Nanobody mutations against an Acinetobacter DUF2237 protein

The nanobody covers a surface of the Acinetobacter DUF2237 domain-containing protein made mostly of loops, with a short stretch of strand and a little helix. Aromatic and aliphatic side chains lie there among polar groups and exposed backbone. All structures and affinity outcomes here are computed, with no binding experiment behind them.

Target sequence: MSYHPDPELNRLNVLGGALASCCFDPITGYYRDGFCHTGYADVGLHTVCAQMTSEFLSFSQRVGNDLTTPLPEVGFAGLQPGDFWCICVTRWVEAYQHQVAPPVKIHACHESVLQFVELETLMEYAV

Starting nanobody: QVQLQESGGGLVQAGGSLRLSCAASGSTFSINNMGWYRQAPGKEREFVATIASNGRTGYADSVKGRFTISRDNAKNTVYLQMNSLKPEDTAVYYCAVEYSYYGSDSPPIFYWGQGTQVTVSS

Predicted structure:
């Protein structure tokens, strides 16, 4: 499926280094290449590499972002606590405002996250 | 499962305007992104524009300032207003929807329309 042949943005992380991979199993990223990078078609900005927690997964389900129910047609088995996943930056902010923000793999968060979250704040959740 | 009904294509002179429409129907309400792609003869399909349910948009550089994407969430319909059309815009335009069954961060399912021809004569 070739949904997104769009121009790539840079691949820098929030620390100014090369964007690290987020996760390949389960494979994540808007482009399903294991990285939380973004482009024009990714208007949700799936740029935060978050480590799933029970609290975040439960909260996400309640607010209409269910990450636990399988989608076999796209090979998604659902996420478990401990899994890493590229989530929308606004979903991370929403969770933060409700005191359930998950930890992040700081080197795998795209630099554009800083348009929404101060680096100091994000670093408090670094794993 | 999602069905796409496209309309609005046709023949227009350079400098003219067209408005494309694409209505999405199917089993659920969680259509995250709706958008337009195009394919000219002998070329690969290319991104044109996309719009999320919250109104955020993305545009290819080649169409910025000339094309405007909008959507009506109540009707699950996406529109592409194409102004200042050029012969280079001649292509089959495809509606695409990114269906997010369980919310914005779950893996998307993508559906494509059959395409509508846009021809811009000089």
């Amino acid at each position: 499926m070739s949904y997104h042949p769009d121009p790539e943005l840079n691949r820098l992380n929030v620390l100014g280094g090369a964007l690290a991979s987020c996760c390949f199993d389960p494979i994540t990223g808007y482009y399903r290449d294991g990285f939380c990078h973004t482009g024009y078609a990714d208007v949700g900005l799936h740029t935060v590499c978050a480590q799933m927690t029970s609290e975040f997964l439960s909260f996400s389900q309640r607010v209409g972002n269910d990450l636990t129910t399988p989608l076999p047609e796209v090979g998604f088995a659902g996420l478990q606590p401990g899994d890493f996943w590229c989530i929308c930056v606004t979903r991370w902010v929403e969770a933060y405002q409700h005191q359930v923000a998950p930890p992040v793999k700081i080197h795998a968060c795209h630099e554009s996250v800083l348009q929404f979250v101060e680096l100091e704040t994000l670093m408090e959740y670094a794993v | 499962q999602v069905q796409l009904q496209e309309s609005g294509g046709g023949l227009v002179q350079a400098g003219g305007s067209l408005r494309l429409s694409c209505a999405a129907s199917g089993s659920t309400f969680s259509i995250n992104n709706m958008g337009w792609y195009r394919q000219a003869p002998g070329k690969e399909r290319e991104f044109v524009a996309t719009i999320a349910s919250n109104g955020r948009t993305g545009y290819a550089d080649s169409v910025k300032g000339r094309f405007t994407i909008s959507r009506d969430n109540a009707k699950n319909t996406v529109y592409l207003q194409m102004n200042s059309l050029k012969p280079e815009d001649t292509a089959v335009y495809y509606c695409a929807v990114e269906y997010s069954y369980y919310g914005s961060d779950s893996p998307p399912i993508f559906y494509w329309g059959q395409g509508t021809q846009v021809t811009v004569s000089s």

Numbering is sequential along each chain and follows no antibody scheme. In the starting model, the binder's CDR3 lies against target residues 65 to 76 and the strand at 85 to 88. CDR2 and the framework meet target Tyr40, Ala41 and Val43, while binder Tyr37, Phe110 and Trp112 rest on target Tyr3. Every mutation is in the binder and is judged against the current lead, initially the starting design.

The CDR3 mutation p.Glu98Lys is expected to reduce affinity. Glu98 only grazes target Tyr3 and Tyr30, and the mutant has no reliable pose. Charge reversal may disturb this spot, but the contacts do not establish a cause.

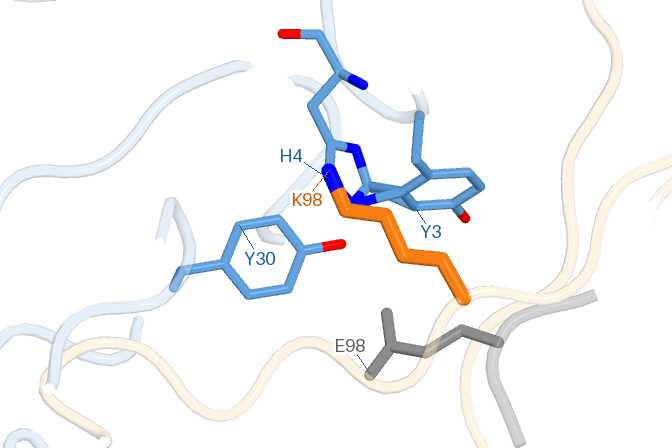
The p.Glu98Lys mutant is overlaid on the earlier pose near target Tyr3, His4 and Tyr30, with the old side chain gray, the new one orange and target residues blue. Each close-up shows one of several predicted models, with close polar atoms joined by dashes; a bond that most other predictions lack is treated as absent in the text.

With p.Ser106Ile, also in CDR3, predicted affinity decreases. Ser106 lightly touches target Arg32, Asn65, Asp66, Leu67 and Leu71, whereas the mutant cannot be placed with confidence. A small residue with these close neighbours may have little room to grow.

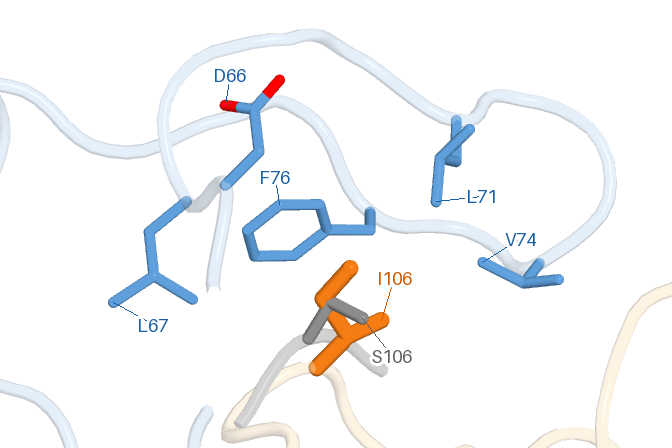
Here p.Ser106Ile appears with target Asp66, Leu67, Leu71, Val74 and Phe76.

Next door, p.Pro107Met is predicted to be deleterious. Pro107 nestles against target Arg32, Val74, Phe76 and Trp85, and the methionine model is uncertain. Proline's compact ring probably both fits this largely hydrophobic patch and stiffens the loop, a combination that a flexible chain cannot offer.

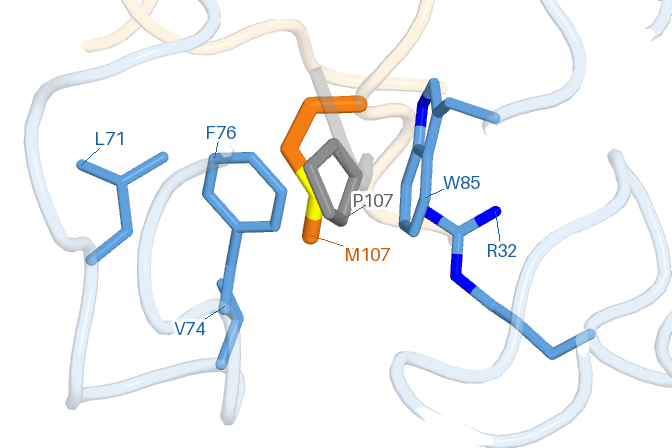
Target Arg32, Leu71, Val74, Phe76 and Trp85 surround p.Pro107Met.

The p.Ser106Tyr mutant ranks worse. Serine's light contacts again give way to an unreliable pose. Since branched and aromatic replacements both lose ground, limited space is a plausible shared cause.

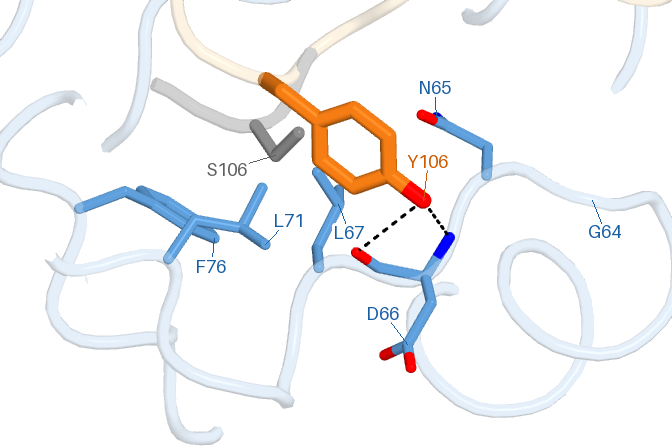
The p.Ser106Tyr site is drawn with target Gly64, Asn65, Asp66, Leu67, Leu71 and Phe76.

Introducing p.Glu98Pro is predicted to be damaging. No dependable model shows what replaces the faint contacts with target Tyr3 and Tyr30. Proline and lysine both remove the carboxylate, suggesting that it matters more than those contacts imply.

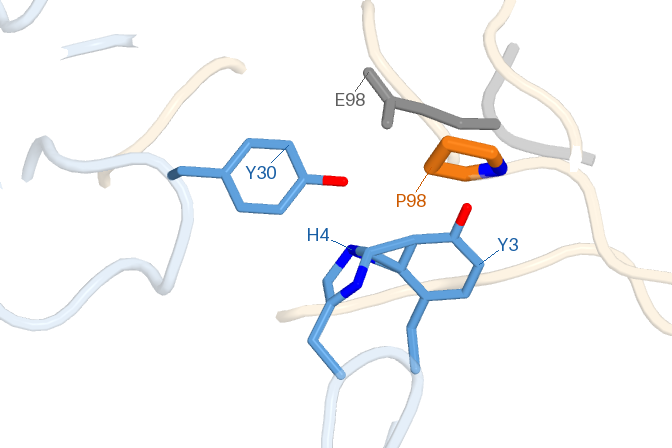
The p.Glu98Pro mutant is superposed on the earlier pose beside target Tyr3, His4 and Tyr30.

In CDR2, p.Gly58Thr is expected to reduce affinity. Gly58 just brushes target Tyr40 and Val43, and the mutant's placement is doubtful. A branched side chain might crowd that surface or strain a backbone shape suited to glycine.

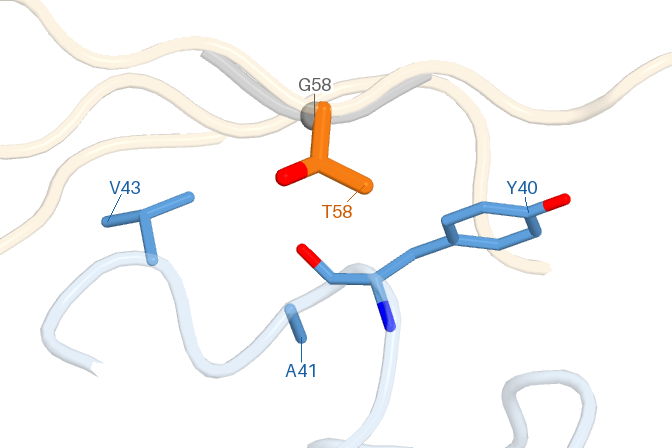
The p.Gly58Thr mutant is laid over the earlier pose with target Tyr40, Ala41 and Val43.

With p.Tyr101Pro in CDR3, predicted affinity increases greatly, and this mutant becomes the current lead. Tyr101 packs against target Leu71, which proline scarcely reaches, while framework Asp61 gains packing on target Tyr40. So large an improvement despite less local contact suggests a conformational effect: proline restricts the backbone and may hold CDR3 in its bound shape.

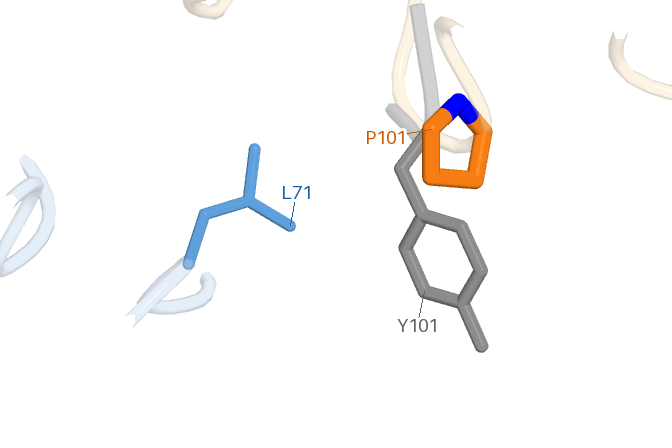
Target Leu71 is shown alongside p.Tyr101Pro.

At the next position, p.Tyr102Trp ranks far worse. Both rings lie against target Asp66, Thr69 and Leu71, but tryptophan loses the backbone-to-backbone hydrogen bond with Asp66. Binder Pro101 now presses on Leu71, and binder Asp61 loses its packing on target Tyr40. The larger ring probably displaces the loop, sacrificing a bond that depends on precise geometry.

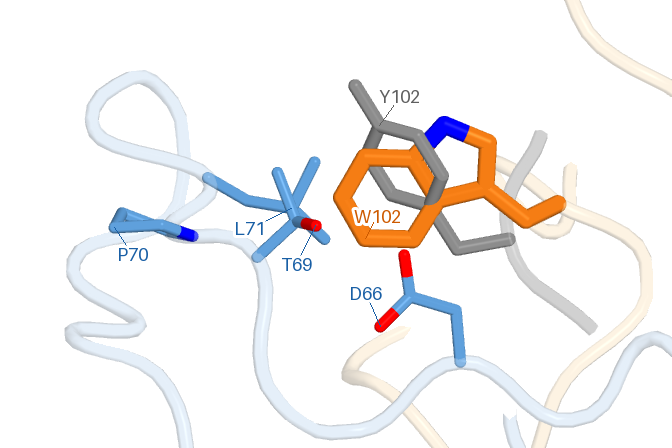
The close-up of p.Tyr102Trp includes target Asp66, Thr69, Pro70 and Leu71.

Further along CDR3, p.Ile109Pro is predicted to be severely damaging. Ile109 leans on target Glu73, and the mutant yields no trustworthy pose. Proline shortens the side chain and constrains the backbone, either of which could unsettle this end of the loop.

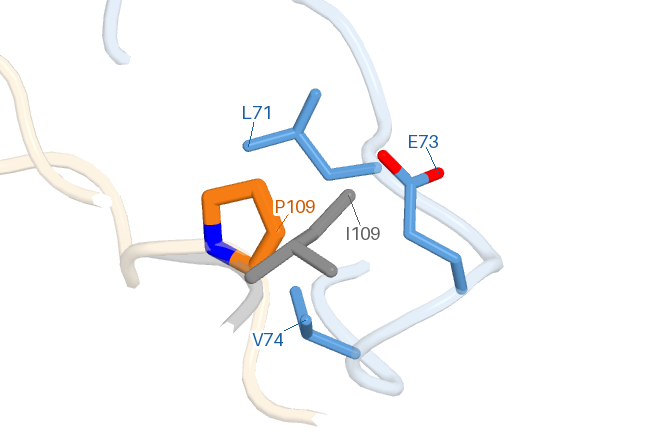
Target Leu71, Glu73 and Val74 accompany p.Ile109Pro.

For p.Ile109Thr, predicted affinity decreases. Threonine gives up the packing on target Glu73 and only skims Val74, although binder Pro101 gains packing on target Leu71. Threonine branches like isoleucine but is shorter and more polar, so both replacements point to a need for nonpolar reach.

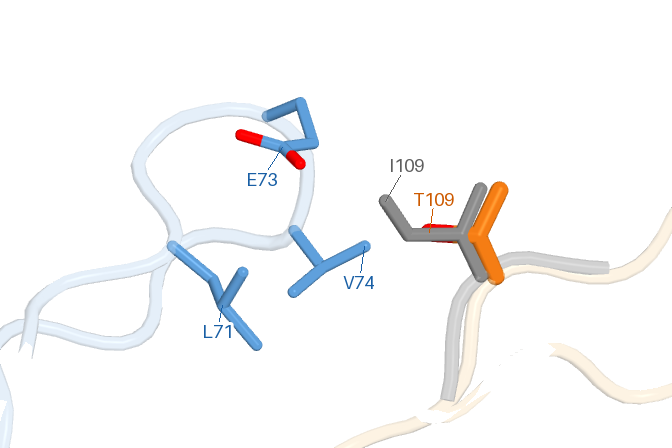
The p.Ile109Thr mutation is pictured with target Leu71, Glu73 and Val74.

The mutation p.Tyr102Asn is expected to enhance affinity and joins Pro101 in the current lead. Asparagine keeps the backbone bond to target Asp66 and the packing on Asp66 and Leu71, and it exchanges packing on Thr69 for a hydrogen bond to that residue's backbone. Binder Ile109 also gains target Val74, and binder Trp112 gains target Met1. Taken with tryptophan, this suggests that the site values hydrogen bonding over aromatic bulk.

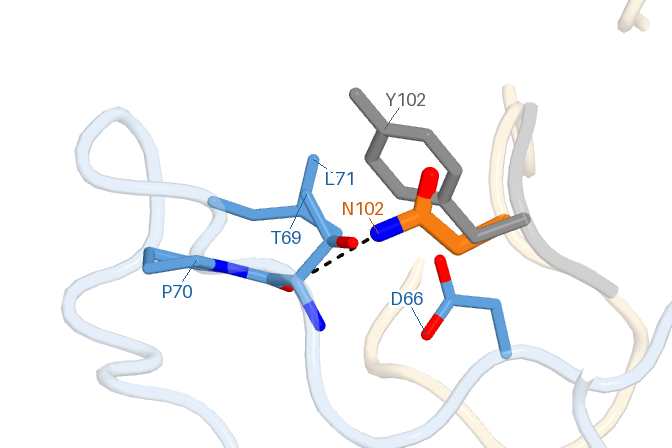
Target Asp66, Thr69, Pro70 and Leu71 frame p.Tyr102Asn.

With p.Gly103Thr, predicted affinity decreases sharply. Gly103 makes glancing contact with target Gly64 and Asn65, and the mutant's binding mode is unresolved. Glycine sits between the hydrogen-bonding binder residues Asn102 and Ser104, and may permit a close turn that threonine cannot follow.

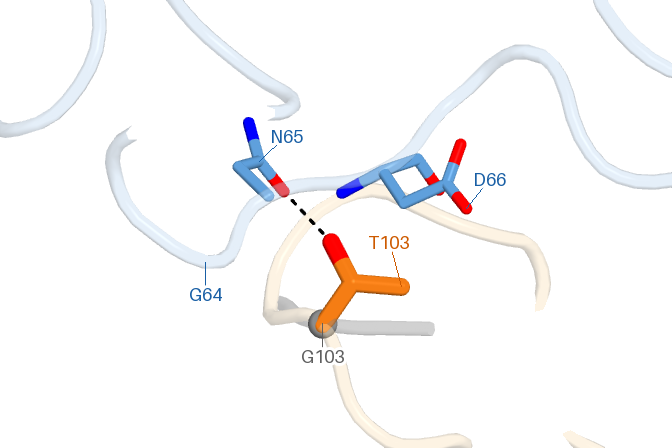
The view of p.Gly103Thr includes target Gly64, Asn65 and Asp66.

At the edge of CDR2, p.Thr50Pro ranks worse. Thr50 rests on target Ala41, whereas proline hardly meets Tyr40 or Ala41. Binder Ala52 gains packing on target Val43, but binder Arg56 loses its hydrogen bond to the Val43 backbone. Proline, lacking an amide hydrogen, may distort the strand leading into CDR2.

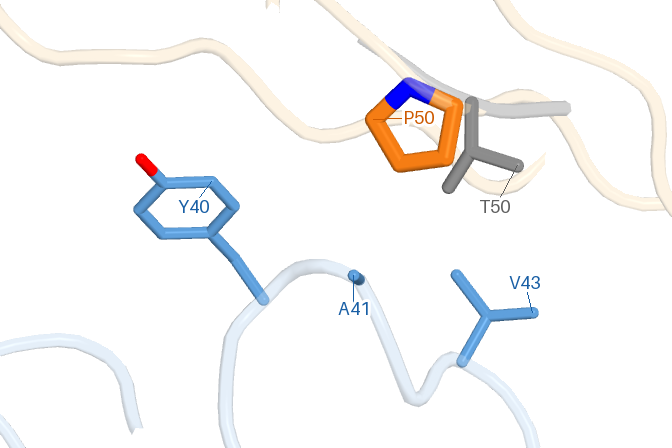
Target Tyr40, Ala41 and Val43 are drawn around p.Thr50Pro.

In CDR3, p.Phe110Trp is predicted to be neutral, and the current lead stays unchanged. Phenylalanine packs on target Tyr3, while tryptophan only grazes Tyr3 and Tyr30. Binder Asn102 loses its bond to target Thr69, and binder Pro107 and Ile109 lose their packing on target Val74. The contacts do not explain why these losses carry no evident cost.

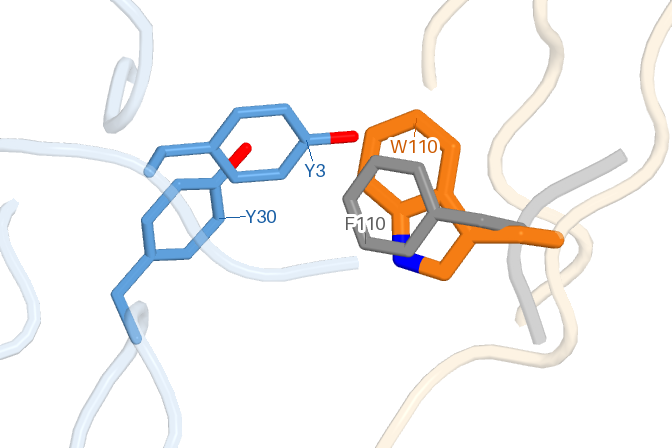
The p.Phe110Trp site appears with target Tyr3 and Tyr30.

The CDR2 mutation p.Tyr59Ile is predicted to be beneficial and is carried forward. Neither side chain does more than brush target Tyr40, but framework Glu44 gains packing on target His4. The effect may be indirect, perhaps a small shift in how the nanobody sits, since local contacts do not account for it.

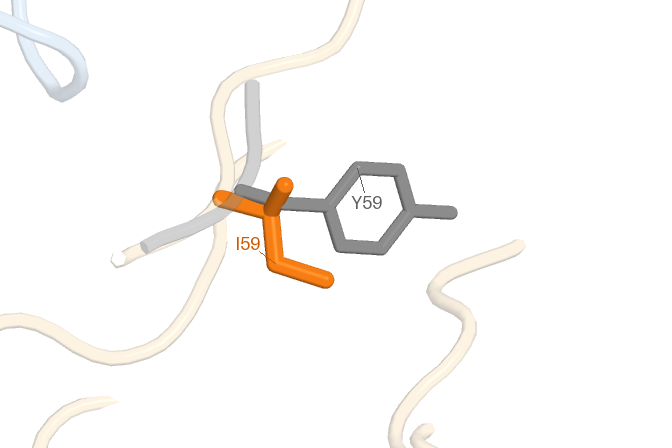
The p.Tyr59Ile mutation is shown with no target residue near enough to draw.

The best design overall combines p.Tyr59Ile, p.Tyr101Pro and p.Tyr102Asn. Its predicted affinity is far higher than that of the start, and its interface is modelled with confidence.

Final nanobody: QVQLQESGGGLVQAGGSLRLSCAASGSTFSINNMGWYRQAPGKEREFVATIASNGRTGIADSVKGRFTISRDNAKNTVYLQMNSLKPEDTAVYYCAVEYSPNGSDSPPIFYWGQGTQVTVSS

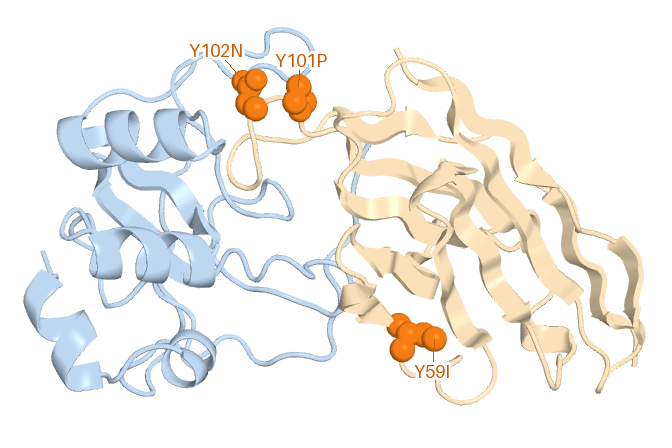
The whole final complex has the target in pale blue, the binder in pale orange and the changed side chains as orange spheres.

The predictions favor a binder whose CDR3 fits closely and satisfies the target's polar groups. Asn102 bonds to the backbone of target Asp66 and Thr69. Binder Ser104 hydrogen-bonds to target His46, Asn65 and Arg91, and binder Asp105 to target Asn65, Trp85 and Cys88, although neither position is tested by mutation. Compact Pro107 suits the patch around target Phe76 and Trp85, and nonpolar Ile109 covers target Glu73 and Val74. Binder Glu98 hydrogen-bonds to target Tyr30 in the final model, which may explain the preference for glutamate there.

Outside CDR3, binder Phe47 and Thr50 cover the target's Tyr40 and Ala41 patch, Glu44 bonds to target His4, and Trp112 rests on target Met1. Binder Asp61 packs on target Tyr40 but lies near the like-charged target Glu8, a possible liability. The predictions also favor proline at binder position 101 and isoleucine at 59, despite little direct contact. They argue against enlarging Gly58, Gly103 or Ser106, against tryptophan at 102, against shortening Ile109, and against proline at 50, 98 or 109.